Designing a nanobody against a DUF458 domain-containing protein

This site poses a problem of mixed chemistry: exposed tryptophan, leucine and isoleucine side chains sit beside charged residues and a polar loop, so covering the greasy part risks stripping water from its neighbors. The target is a DUF458 domain-containing protein from the Patescibacteria group.

Target sequence: MKAAFKTSNGQILKSEEVIQEIKNYMNADPKREYKIFIGTDSEELGNNRADFVTAIVVHRVGNGGRYFWHRSEFDKLHTIRDRIWQEVLTSLDIAKDFISFAKDFNLPEHKFEIHVDVSENGKTGSMIQGLVGIIRANDFEARIKPNSFAASTVADRHNHNYRNLVTK

Starting nanobody: QVQLVETGGGLVQAGGSLRLSCATSGFTFTIPVMGWYRQAPGKERELVASIYFDGGIDYADSVKGRFTISRDNAKNTISLEMNSLKPDDTAVYYCNIRALRLNGSENWGQGTQVTVSS

Structure prediction before any mutation:
């Protein structure tokens, strides 16, 4: 992963440090079940631009978790469909990089999912088959709403902090 | 190299129809979005319709219900069927192929003039 990530407290980590933190977290209680989620959420900025937050979440099933996040911005997003595709493609790029870097770390057993911020009943429900299809074609499991939450939760927390800093 | 050639423009009376075609070659194997944009004199280029690799379609509100985008992969063409044309539809129409990835390239045709007279 070429991108730098931040912890919940804002500490900046390189890709290898993120994976090492995940490994340390899993090894601290190795009998637990672990899931790793990657998801991206976005907020419009105007002028066909949007702010994107990608989260890597390590979930200790039944006992909390940790997250790491990265912010990016894209333009030429003419429609909501463009923005949703960019969310999924960003998650896919980060997921592929994560798997590539993690090969050398021998992570404990875990499940790995890409979270997609769409639901069957929403305005973007018609996109589900295509979005899930490309995720599965890249050998990842996809999860949609209402069972996807990683990126939206992290984005809300850090978009709120960003807005407060910018408006001052 | 991606090449895009538009045809089918011309002069038409209000209420009439035109069909634009765009011959494409030089395929991208990324995740493409193909579409039609238009630019009237003194205005910015605006989206008219897009079609995605998975068959999803977007239309500008101003053309929804009157225009239809389609793709023919066997002929490597995308088309825009324009019905119930209005003078406000007068513009140069451009075919476009773009990728949604980071720093995605956009590829444009040279454009074809559509003029709708009252």

Every structure and binding outcome here was predicted rather than measured. Numbering runs sequentially along each chain, without an antibody scheme. Mutations are always in the binder, and each variant was built from and compared with the reference, meaning the best design up to that point.

Mutant R98→I: predicted binding was greatly diminished. In CDR3, the arginine had lain against target H78 and formed a salt bridge with D82. Isoleucine cannot pair with a carboxylate, which may explain the loss, but the variant could not be placed reliably on the target.

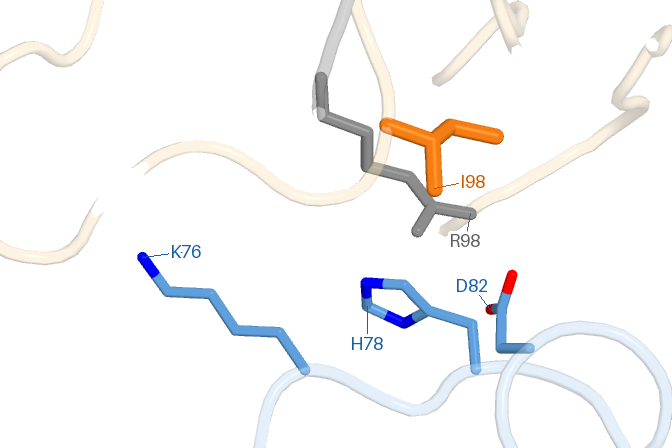
R98→I overlaid on the earlier pose near target K76, H78 and D82, with the old side chain gray, the new one orange and target residues blue. These views use one predicted model apiece and draw its polar contacts as dashes; some don't hold up in repeat predictions, and the text doesn't count them.

Per the model, G56→V probably lowered affinity. This CDR2 glycine had only grazed target R81, whereas valine rested against it. The added contact perhaps came at the cost of a backbone shape that glycine adopts more easily.

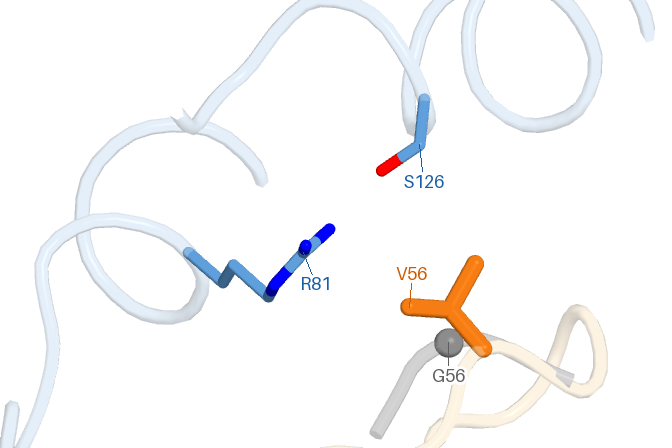
G56→V beside target R81 and S126.

Here's my read on F53→M with D54→L: probably a large loss in predicted affinity. Both CDR2 residues had touched target W85, and the aspartate also reached G130. Leucine kept only W85, while methionine found no stable partner. Losing the aromatic contact is a plausible cause, though the mutations were not separated.

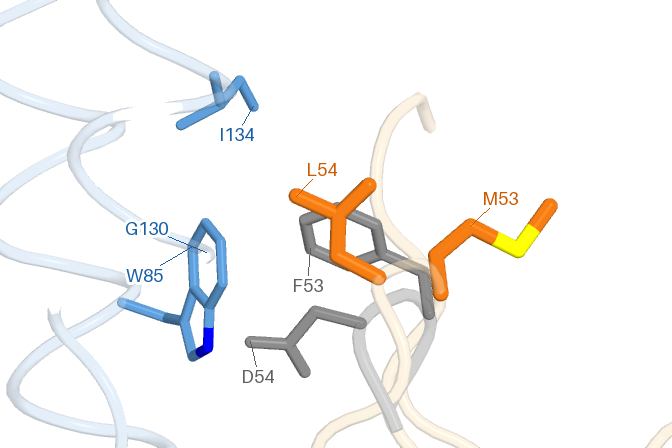
F53→M and D54→L with target W85, G130 and I134.

Flagging L100→V: modelled as probably looser than the reference. The CDR3 leucine had leaned on target W85, but valine met L92 and K96 in a shifted pose. The shorter, branched side chain may have been unable to fill the original space.

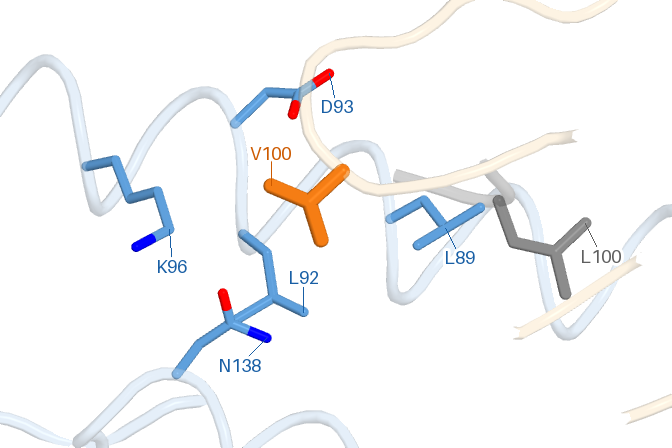
L100→V, with the old binder overlaid on the new pose, near target L89, L92 and K96.

With Y52→R, computed binding fell sharply. The CDR2 tyrosine had hydrogen-bonded to target T79 and D82 while lying against R81 and W85. Arginine made a salt bridge with D82, but that apparently did not repay losing T79 and W85 and putting a positive charge beside R81.

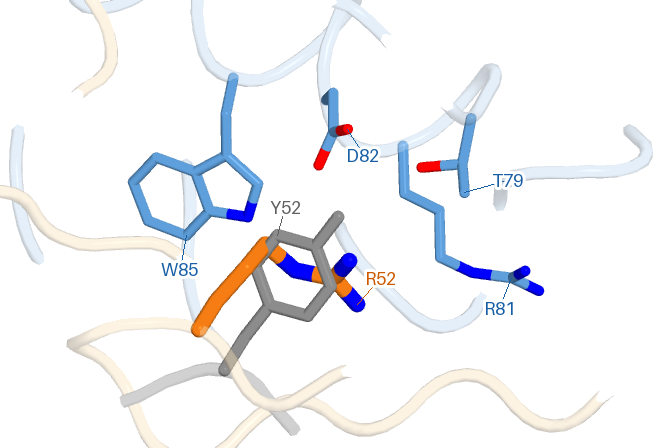
Y52→R among target T79, R81, D82 and W85.

The model suggested that L102→K probably boosted affinity. Both side chains at this CDR3 position touched target F74. Elsewhere, binder Y52 and R98 gained hydrogen bonds to the backbones of target D82 and K76, respectively, and binder F53 reached target I134, so the benefit may have been indirect. This variant became the reference.

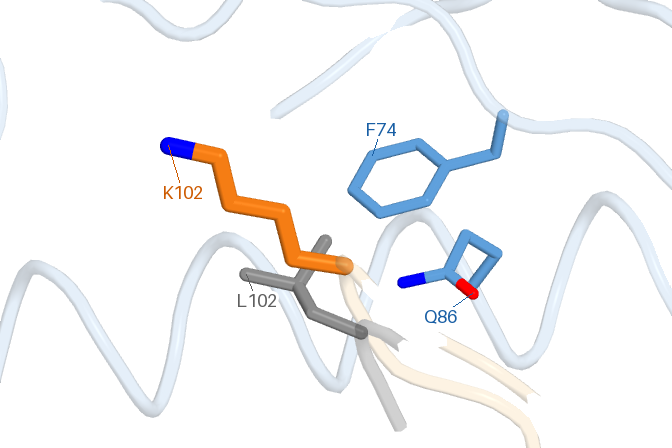
L102→K near target F74 and Q86.

My read on M34→G: probably no real difference in predicted affinity. Neither residue at this CDR1 position held a lasting target contact, which fits the result. The reference kept its methionine.

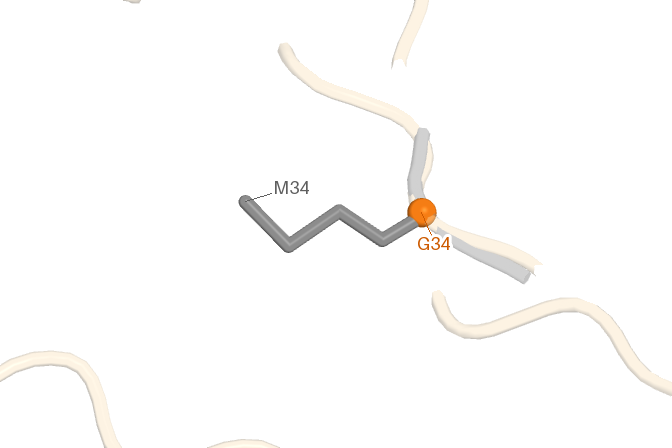
M34→G, with no target residue close enough to draw.

Flagging F53→S: probably looser than the reference in the prediction. The CDR2 ring had covered target W85 and I134, while serine only brushed W85. As with methionine earlier, this suggested that the hydrophobic patch suits a broad aromatic surface.

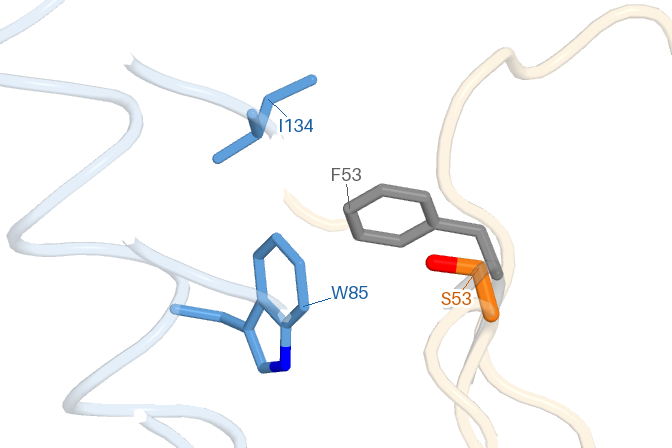
F53→S against target W85 and I134.

Mutant P32→I plus D58→Y: predicted binding was enhanced. Position 32 in CDR1 had no consistent target contact before or after. In CDR2, tyrosine gave up the aspartate's salt bridge to target R81 but stayed against that side chain, and the backbone of binder G104 gained a hydrogen bond to target K76. Aromatic rings can pair well with arginine, but neither mutation was tested alone. Both were carried forward.

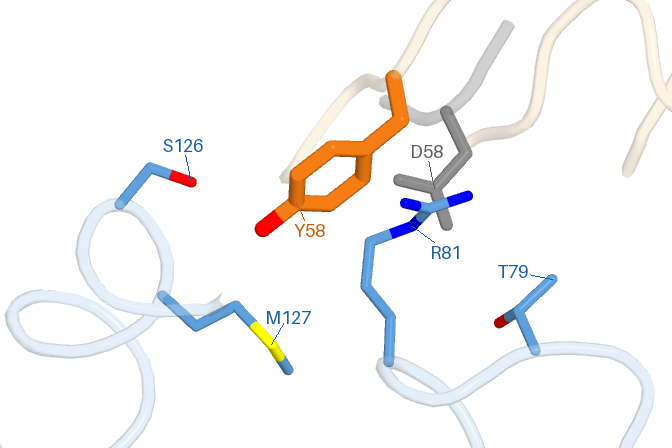
D58→Y near target T79, R81, S126 and M127.

Per the model, R98→G probably cut affinity severely. The arginine had tied together three target residues, through a hydrogen bond to the K76 backbone, contact with H78 and the D82 salt bridge. Glycine kept none of these and the pose moved, consistent with the loss of an anchor.

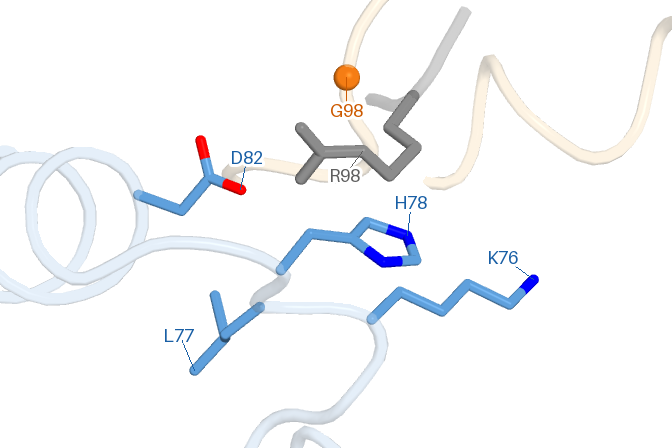
R98→G with target K76, L77, H78 and D82.

I read N96→K as a probable large loss in computed affinity. This CDR3 asparagine had only skimmed target H78, and lysine made no sustained contact. The binder shifted, and its framework Y37 lost a hydrogen bond to H78. A longer, charged residue may have disturbed the surface that receives that histidine.

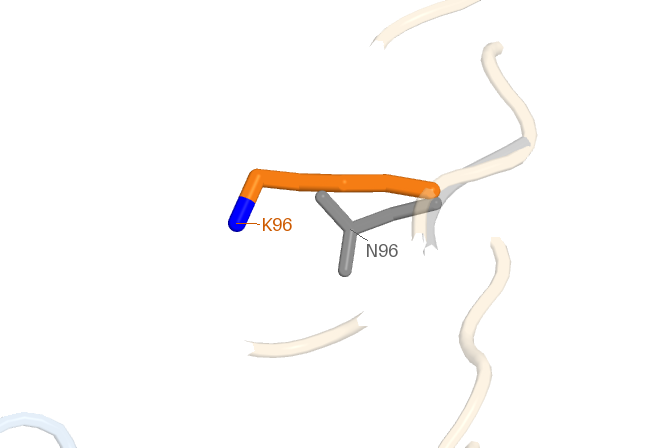
N96→K, with the old binder overlaid on the new pose and no target residue near enough to draw.

Y52→Q gets flagged as probably far looser than the reference, by prediction. Glutamine retained a hydrogen bond to target D82 and contact with R81, but lost T79 and W85. Satisfying the aspartate was evidently only part of the tyrosine's job.

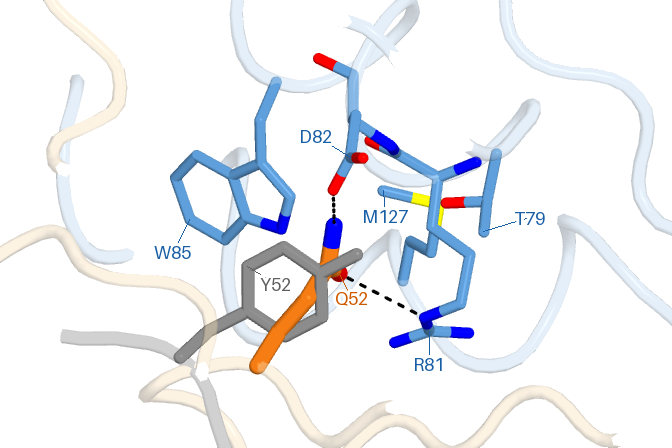
Y52→Q among target T79, R81, D82 and W85.

Mutant V33→M: modelled binding was much diminished. Both residues at this CDR1 position made only glancing contact with target D82. Yet the pose changed, separating binder I31 from target L89 and binder Y58 from target R81. The local contacts do not explain this, although the longer side chain may have crowded its neighbors.

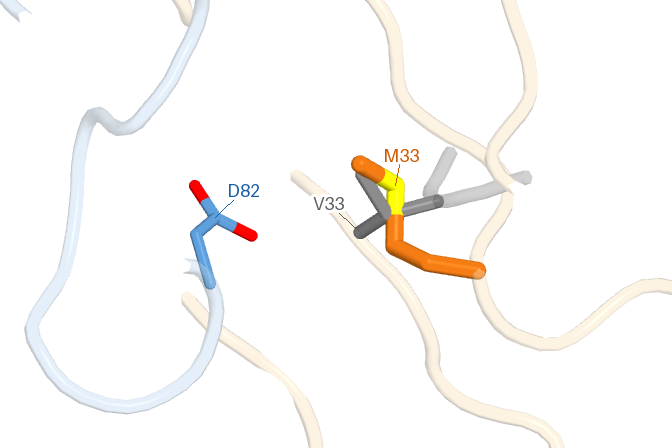
V33→M beside target D82.

According to the model, Y52→W probably lowered affinity a great deal. Tryptophan lay against target R81, D82 and W85, but the hydrogen bonds to T79 and D82 disappeared and the binder moved. Taken with arginine and glutamine, this implied that the position needs both tyrosine's ring and its hydroxyl.

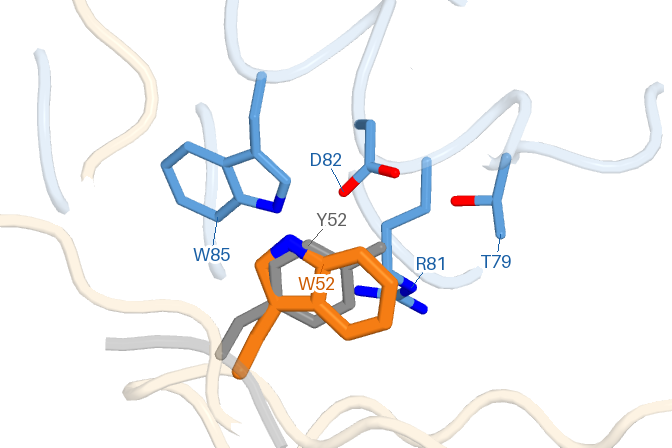
Y52→W with target T79, R81, D82 and W85.

Here's my read on R98→H: probably a steep drop in predicted affinity. Histidine preserved the hydrogen bond to the target K76 backbone, but lost H78 and the D82 salt bridge in an altered pose. Being shorter and mostly neutral, it presumably lacked arginine's reach and charge, as did isoleucine and glycine.

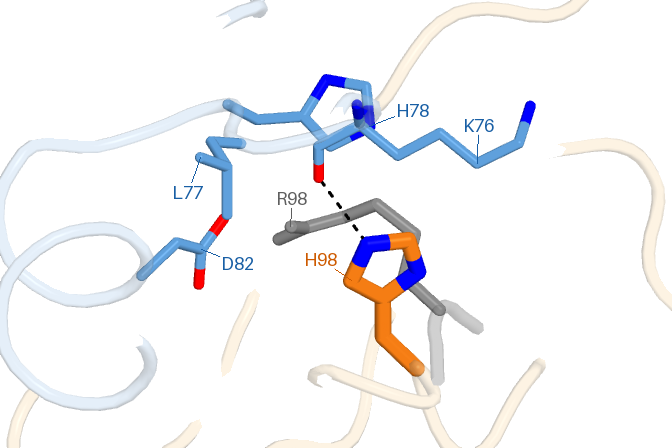
R98→H near target K76, L77, H78 and D82.

Flagging I31→F with E106→D: computed as probably indistinguishable from the reference. In CDR1, phenylalanine kept the contact with target L89 and added I134. In CDR3, aspartate touched target K76 and hydrogen-bonded to H78, just as glutamate had. Gains and losses elsewhere may have cancelled, and neither mutation was kept.

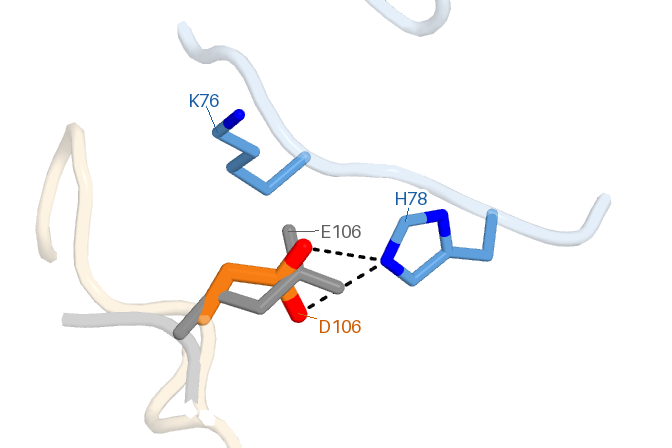
E106→D beside target K76 and H78.

With R101→M, predicted binding improved. In the reference, this CDR3 arginine had scarcely reached target F74 and Q86. Methionine settled against target L89, T90 and D93, and its backbone hydrogen-bonded to Q86. Binder N103 also gained hydrogen bonds to the backbones of target E73 and D75. A flexible, uncharged side chain may have fitted the helix better and let the loop meet the strand. This variant became the reference.

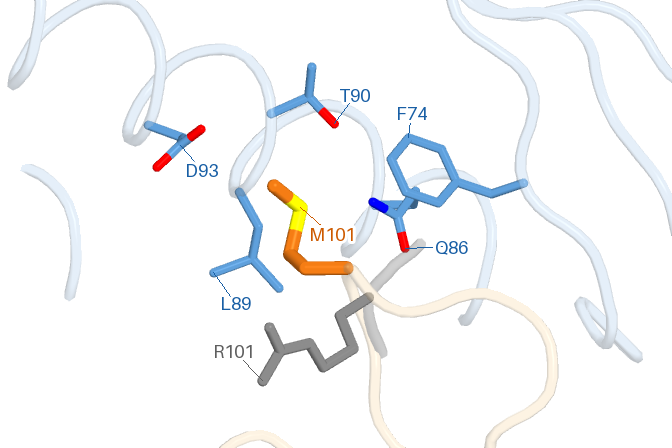
R101→M among target F74, Q86, L89, T90 and D93.

Per the model, L100→Y probably reduced affinity drastically. Leucine had sat against target W85 and L89. Tyrosine kept both, added D82 and Q86, and hydrogen-bonded to D82, so the contacts alone do not explain the loss. Since valine also fared worse, leucine's size and shape may be what fits here.

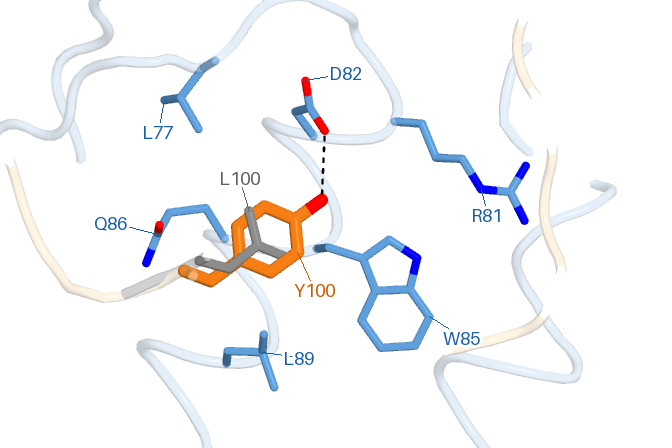
L100→Y near target D82, W85, Q86 and L89.

The best design overall carried P32→I, D58→Y, R101→M and L102→K, and was predicted to bind far better than the starting nanobody, with a confidently modelled interface.

Final sequence: QVQLVETGGGLVQAGGSLRLSCATSGFTFTIIVMGWYRQAPGKERELVASIYFDGGIYYADSVKGRFTISRDNAKNTISLEMNSLKPDDTAVYYCNIRALMKNGSENWGQGTQVTVSS

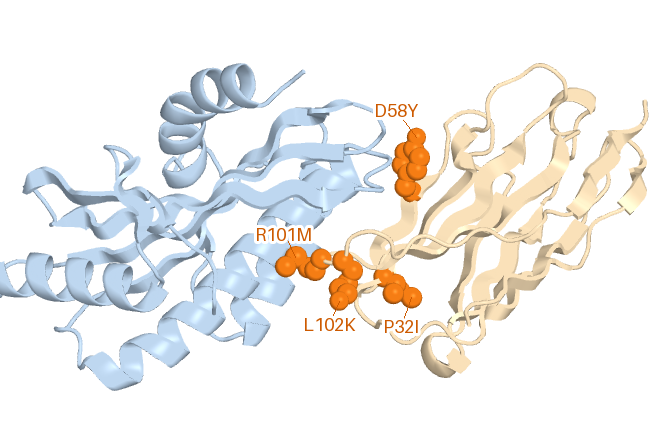
The final complex, with the target pale blue, the binder pale orange and side chains that differ from the start as orange spheres.

For this target, the predictions favor two binder anchors around target D82. One is tyrosine at 52, which also hydrogen-bonds to target T79 and lies against R81 and W85. The other is arginine at 98, which supplies the salt bridge and holds the target loop at K76 and H78, with binder Y37, E106 and W108 also meeting that histidine. Over target W85 and L89, they favor phenylalanine at binder position 53 and leucine at 100, with methionine at 101 farther along the helix. Lysine was preferred to leucine at 102, and isoleucine at 32 with tyrosine at 58 was favored as a pair.

The predictions argue against replacing either anchor, removing the ring at 53, resizing 100, or enlarging binder V33, G56 and N96, even though those three hardly touched the target.